# Mutating a nanobody against a bacterial plasmid maintenance system killer protein

This site on the bacterial plasmid maintenance system killer protein posed a problem of mixed chemistry. Its helices and loops presented acidic side chains, small polar groups, exposed backbone and tryptophan close together. A binder had to cover the nonpolar surface while compensating polar groups for the water they lost.

Target sequence: MEVQYEHKKLKKLCTDEREMKKKRSDIAGKLRLRIKALETAKSVGELSTHDPLGEWHQLSADRDGQWAGKLSGNYRLVIRPHDATEPWNSVTVTVIEIDDYH

Starting nanobody: QWQLVESGGGLVQAGGSLRLSCTASGFTGPINIMGWYRQTAGNEREWVALINPGGYPSYADSVKGRFTISRDNAKNTVYLQMNSLKPEDTAVYYCTAGVLRGSGRIDQYWGQGTPVTVSS

All structures, and all verdicts on whether a mutation strengthened, weakened or maintained binding, came from computation rather than measurement. Residues are numbered sequentially along each chain, not by an antibody scheme.

At the start, the binder's CDR2 loop and nearby framework lay against target S48 and the loop from E55 to A61. CDR3 met target K42, S43, G45, E86, W88 and N89. Each round mutated the best design so far and was compared with it.

Round 1. S58Y replaced a CDR2 serine that lay against target Q58 and hydrogen-bonded to its backbone. Computed binding went down, and serine stayed. No reliable pose emerged, but a tyrosine ring may have been too bulky so near the target backbone.

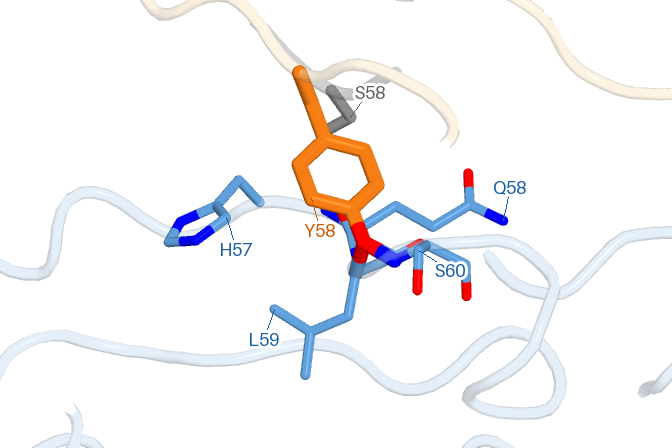
S58Y, with the old side chain in gray, the new one in orange, and target H57, Q58, L59 and S60 in blue. Throughout, dashed lines are the polar contacts of just the one model drawn; the text follows the consensus of the predictions, so the two can differ.

Round 2. P53S+R105L changed a CDR2 proline that grazed target S48 and a CDR3 arginine that formed a salt bridge with target E86 and rested on N89. The modelled interface deteriorated, leaving the pose uncertain, and the pair was dropped. Losing the charge pairing was a plausible cause, although neither mutation was isolated.

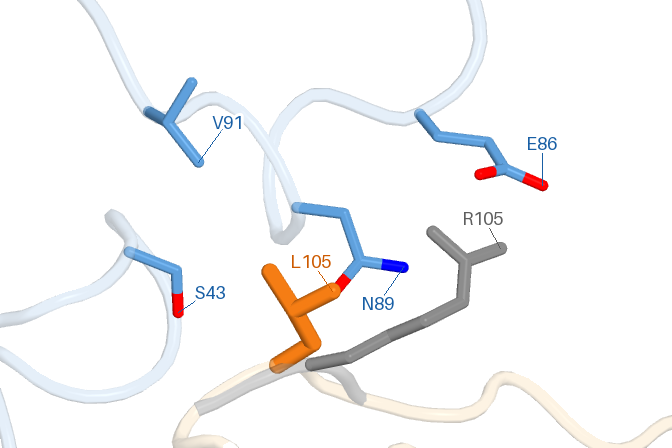
R105L beside target S43, E86, N89 and V91.

Round 3. N32H altered a CDR1 asparagine in light contact with target G45, S48 and T49. Computed binding fell, so asparagine remained. The variant could not be placed with confidence; perhaps the ring fitted this helix less well than a compact amide.

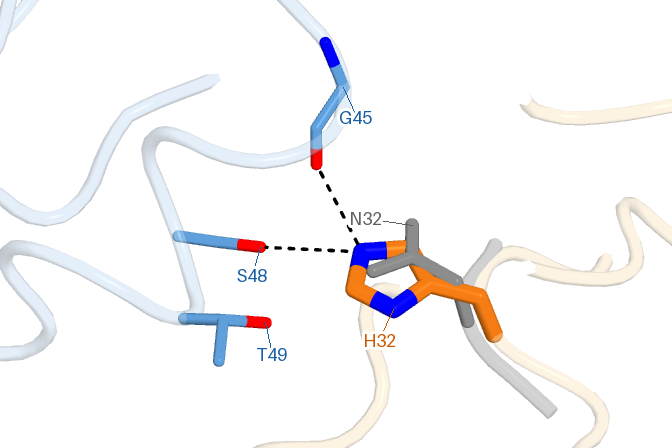
N32H near target G45, S48 and T49.

Round 4. Y59H exchanged a CDR2 tyrosine that only brushed target S60. Computed binding held about steady, and the mutation was not adopted. Histidine brushed the same residue, suggesting that neither ring contributed much.

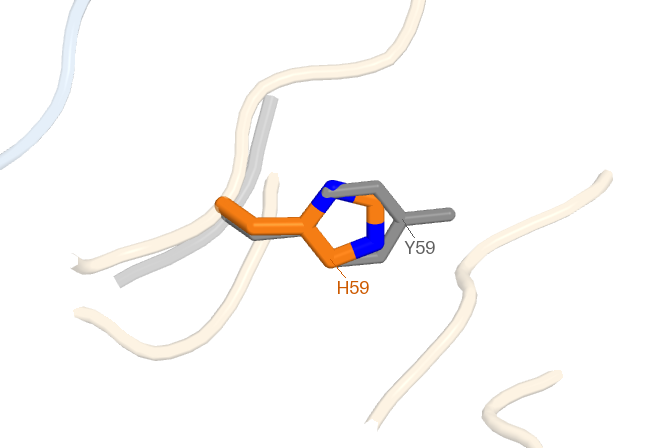
Y59H, with no target residue near enough to draw.

Round 5. Y56F removed the hydroxyl from a CDR2 tyrosine resting on target E55. The modelled interface improved, making this the best design so far. Phenylalanine lay against target H57 as well as E55, although binder W47 lost contact with target L59, and binder D61 lost its hydrogen bond and packing with target S60. Without a hydroxyl to solvate, the ring may have settled more favorably against the loop.

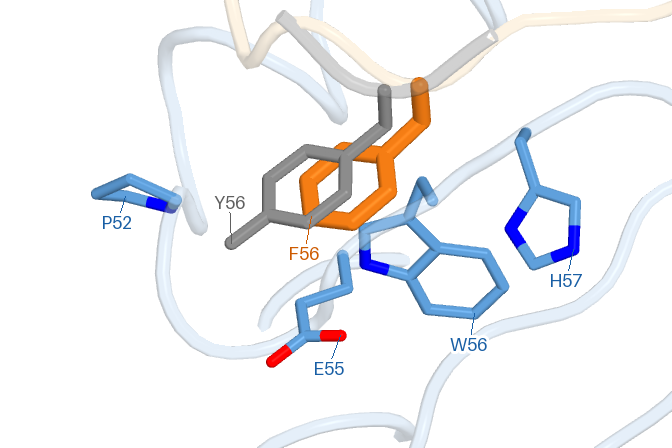
Y56F with target P52, E55, W56 and H57.

Round 6. S58T added a methyl group to the binder serine touching target Q58. Computed binding was essentially unchanged, and serine stayed. Threonine made the same contact, so the methyl apparently fitted without adding anything.

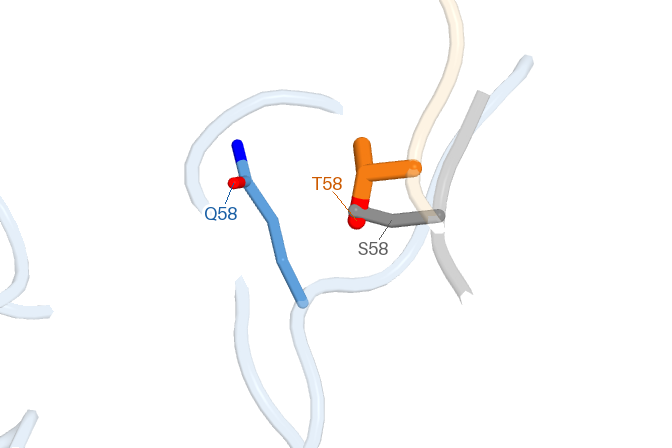
S58T next to target Q58.

Round 7. P53H+I106N replaced the binder proline, now against target T49, and a CDR3 isoleucine that covered target G45 and W88 while its backbone hydrogen-bonded to N89. Computed binding dropped sharply, no dependable pose remained, and both were discarded. An amide probably suited the tryptophan face poorly, but histidine could also have crowded the helix.

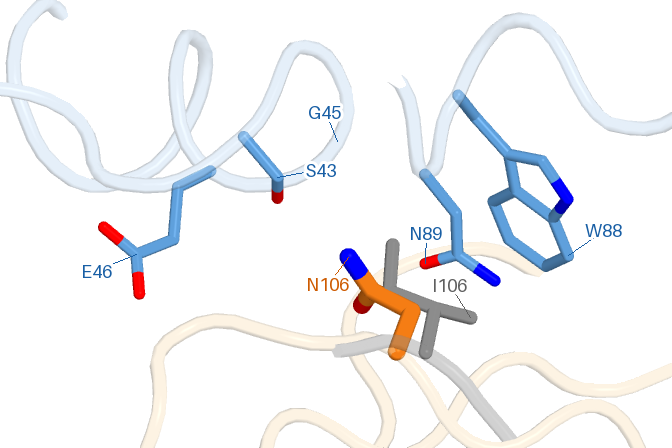
I106N among target G45, W88 and N89.

Round 8. N32A trimmed the binder asparagine, which by now hydrogen-bonded to the backbone of target G45. The modelled interface deteriorated, and alanine was rejected. It merely skimmed target G45 and T49. Binder I33 and W47 gained contact with target W88 and L59, respectively, while binder S58 lost its packing on target Q58. The missing hydrogen bond likely outweighed the gains.

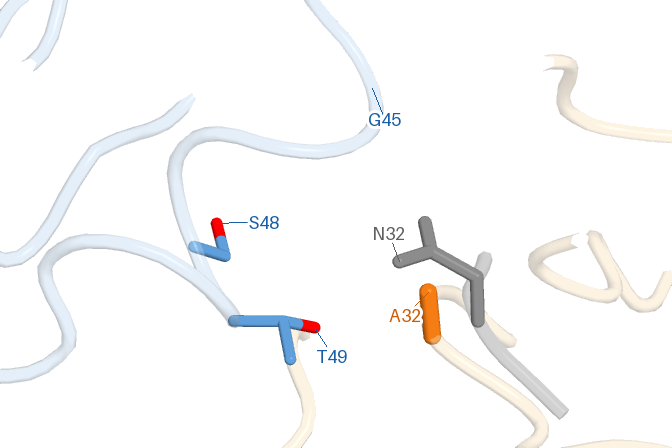
N32A facing target G45, S48 and T49.

Round 9. Q108V changed a CDR3 glutamine that only grazed target E86 and W88. Computed binding went down steeply, so glutamine was retained. No trustworthy pose was found, and such faint contacts did not explain the loss. A branched valine might have altered the loop's shape.

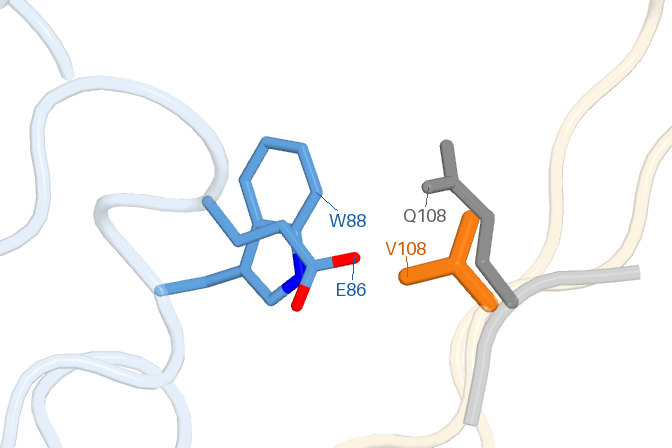
Q108V near target E86 and W88.

Round 10. P53Q substituted the binder proline lying on target T49. The modelled interface deteriorated badly, with no clear pose, and proline stayed. Its compact ring may have both fitted the helix and held CDR2 in shape.

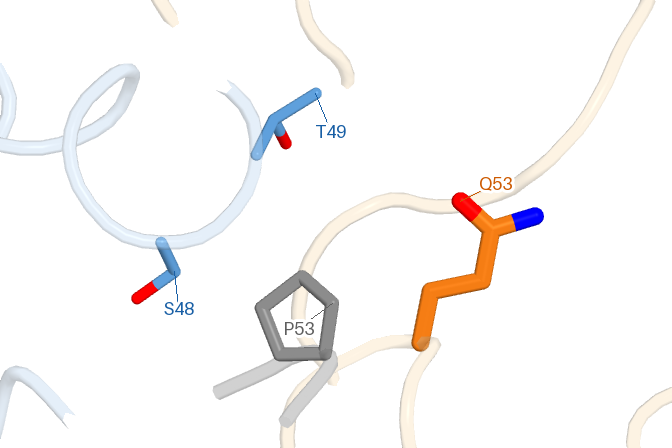
P53Q beside target S48 and T49.

Round 11. F56N put a small amide in place of the binder ring that contacted target E55 and H57. A large fall in computed binding left phenylalanine in place. The pose was unresolved, but the comparison with tyrosine and phenylalanine suggested that this patch favored a broad aromatic surface.

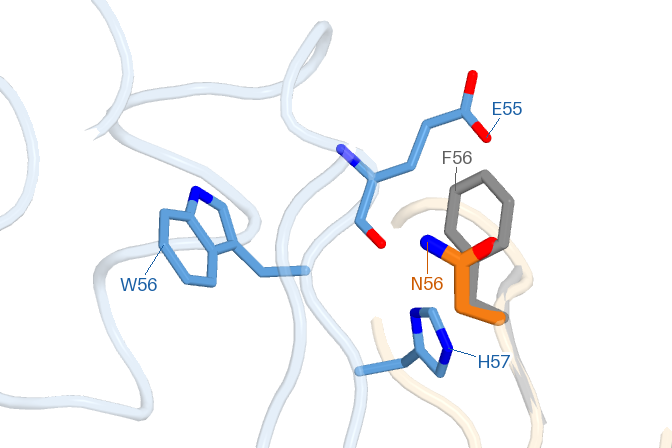
F56N laid onto the earlier design's pose, with target E55, W56 and H57.

Round 12. G102R gave a long, charged side chain to a CDR3 glycine whose backbone hydrogen-bonded to target K42. Computed binding went down, and arginine was not kept. The hydrogen bond survived, so the contacts offered no explanation, though positive charge near a lysine may have been unfavorable.

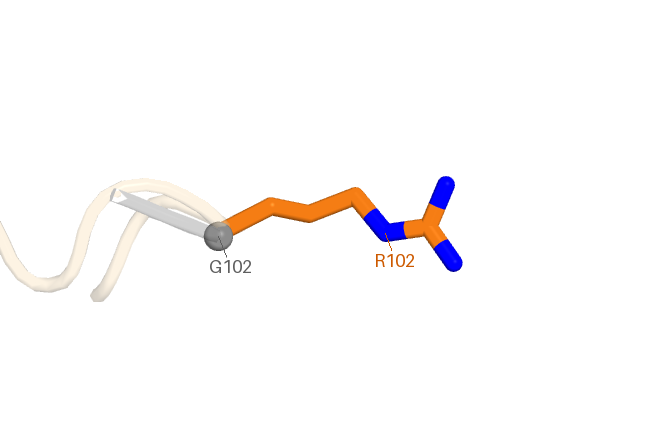
G102R, with no target residue within drawing range.

Round 13. N32H+I106Y introduced rings at the binder asparagine bonded to target G45 and the isoleucine contacting target G45, W88 and N89. The modelled interface deteriorated severely, and the pair, lacking a reliable pose, was set aside. N32H had already been unfavorable alone in an earlier design; tyrosine may have added crowding, but its share was unknown.

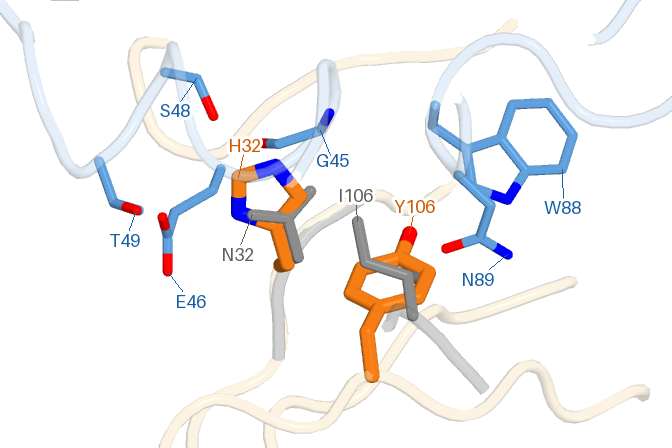
N32H+I106Y laid onto the earlier design's pose, with target G45, T49, W88 and N89.

Round 14. N32S+L100Y shortened the same asparagine and enlarged a CDR3 leucine resting on target E46. Computed binding fell far, and neither mutation was retained. With the pose uncertain, either a serine too short to reach target G45 or an oversized tyrosine could have been responsible.

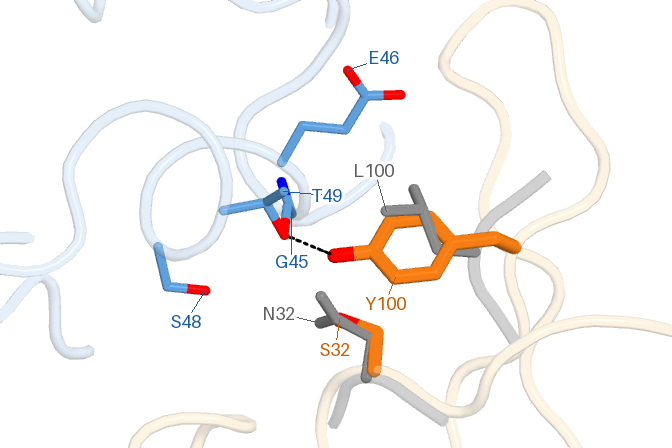
N32S+L100Y around target G45, E46, S48 and T49.

Round 15. R105Y replaced the binder arginine that paired with target E86 and leaned on N89. The modelled interface deteriorated greatly, and arginine stayed. No firm pose emerged. Like leucine earlier, tyrosine carried no positive charge, pointing to the salt bridge as the likely loss.

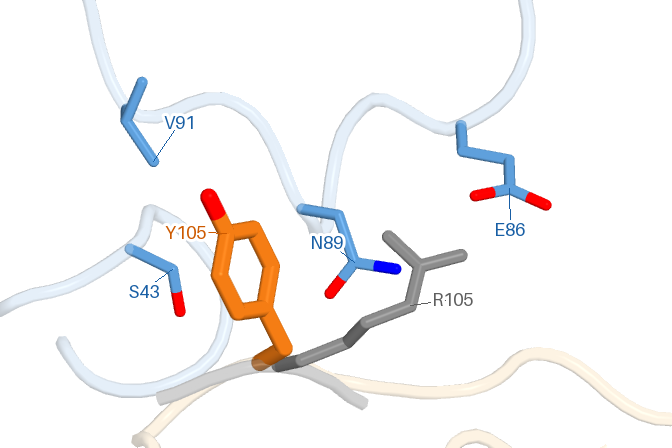
R105Y with target S43, E86, N89 and V91.

Round 16. Y59N removed the binder ring that skimmed target S60 and A61. Computed binding stayed about level, and the best design so far was unchanged. Asparagine still grazed target S60, consistent with a tolerant position at the rim.

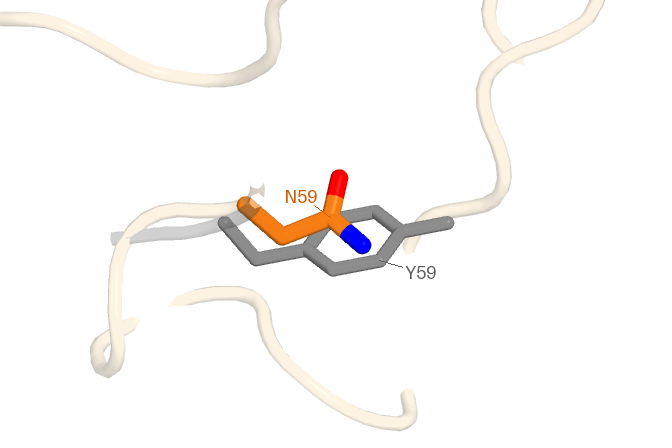
Y59N, with no target residue close enough to show.

Round 17. G54L added a hydrophobic side chain at a CDR2 glycine with no persistent target contact. Computed binding went up, and the mutation was carried forward. Leucine reached target S48, probably covering helix surface that glycine had left open.

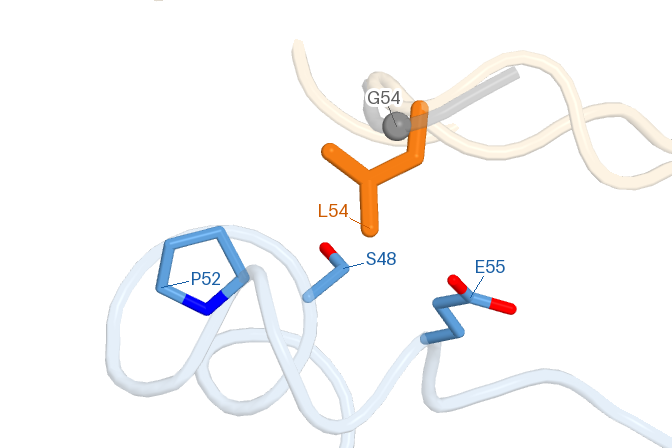
G54L near target S48, P52 and E55.

Round 18. S58T+G102P changed the binder serine, now scarcely touching target Q58, and the glycine whose backbone bonded to target K42. The modelled interface improved, and both mutations were kept. Threonine hydrogen-bonded to the backbone of target Q58 and nestled against Q58, S60 and A61, while proline preserved the bond to target K42. Binder I33, W47 and L50 also gained contact with target W88. Proline may have stiffened CDR3 while threonine filled space. However, S58T had been neutral in an earlier design and G102P was never tried alone, so the credit could not be divided.

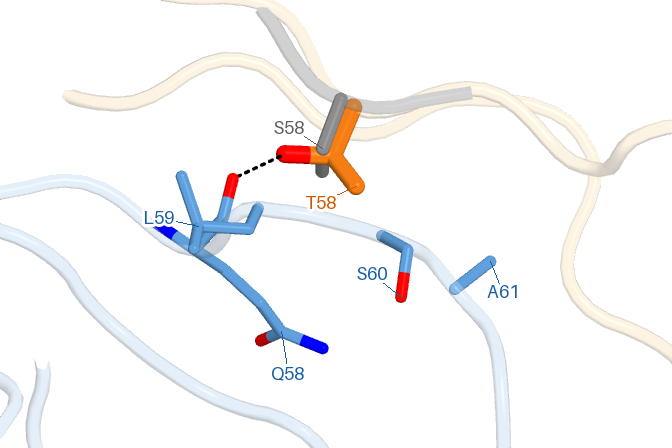
S58T alongside target Q58, L59, S60 and A61.

Round 19. I33M swapped a branched CDR1 residue touching target W88 for a longer, more flexible one. Computed binding rose, and methionine was adopted. It still lay on target W88, while binder L50 lost that contact and binder T58 lost target A61. The contacts did not explain the gain, though the sulfur-containing chain may have fitted the indole ring better.

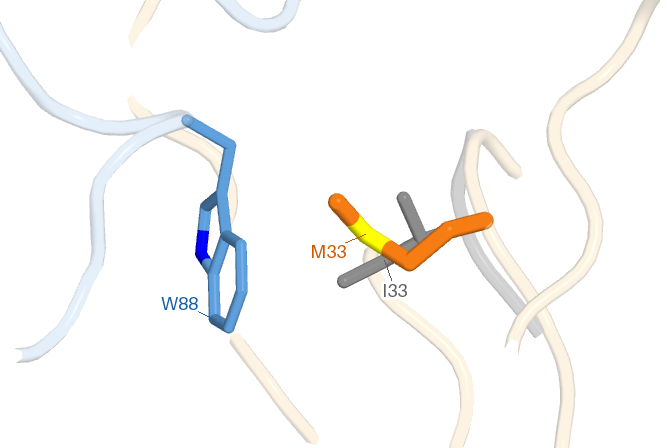
I33M against target W88.

The best design overall carried I33M+G54L+Y56F+S58T+G102P. Its computed binding was far above that of the starting nanobody, and its interface was predicted with confidence.

Final sequence: QWQLVESGGGLVQAGGSLRLSCTASGFTGPINMMGWYRQTAGNEREWVALINPLGFPTYADSVKGRFTISRDNAKNTVYLQMNSLKPEDTAVYYCTAGVLRPSGRIDQYWGQGTPVTVSS

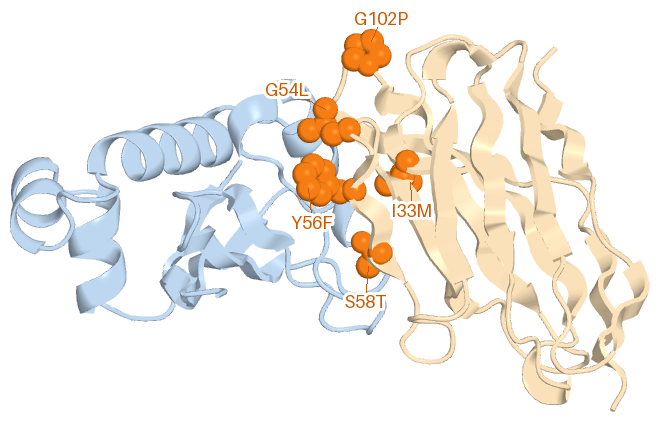
The final complex, with the target in pale blue, the binder in pale orange and the side chains that differ from the start as orange spheres.

Taken together, the predictions favored a binder that combined nonpolar packing with well-placed polar groups. Target W88 was covered by binder M33, W47 and I106. In CDR2, the preferred residues were a compact proline at 53 against target T49, a leucine at 54 that ended up against target P52, and a phenyl ring at 56 over target E55 and H57. Binder position 58 suited a small hydroxyl residue able to reach the backbone of target Q58.

The other favored polar partners were binder N32, bonded to the backbone of target G45, and binder R105, paired with target E86. CDR3 also offered backbone hydrogen bonds from P102, G104 and I106 to target K42, S43 and N89, with binder L100 resting on target E46.

Binder position 59 tolerated both substitutions tried. The predictions argued against replacing binder N32, P53 or R105, and against asparagine at 56, tyrosine at 58, arginine at 102 or valine at 108. They also favored leaving binder L100 and I106 alone, although that evidence came only from paired mutations.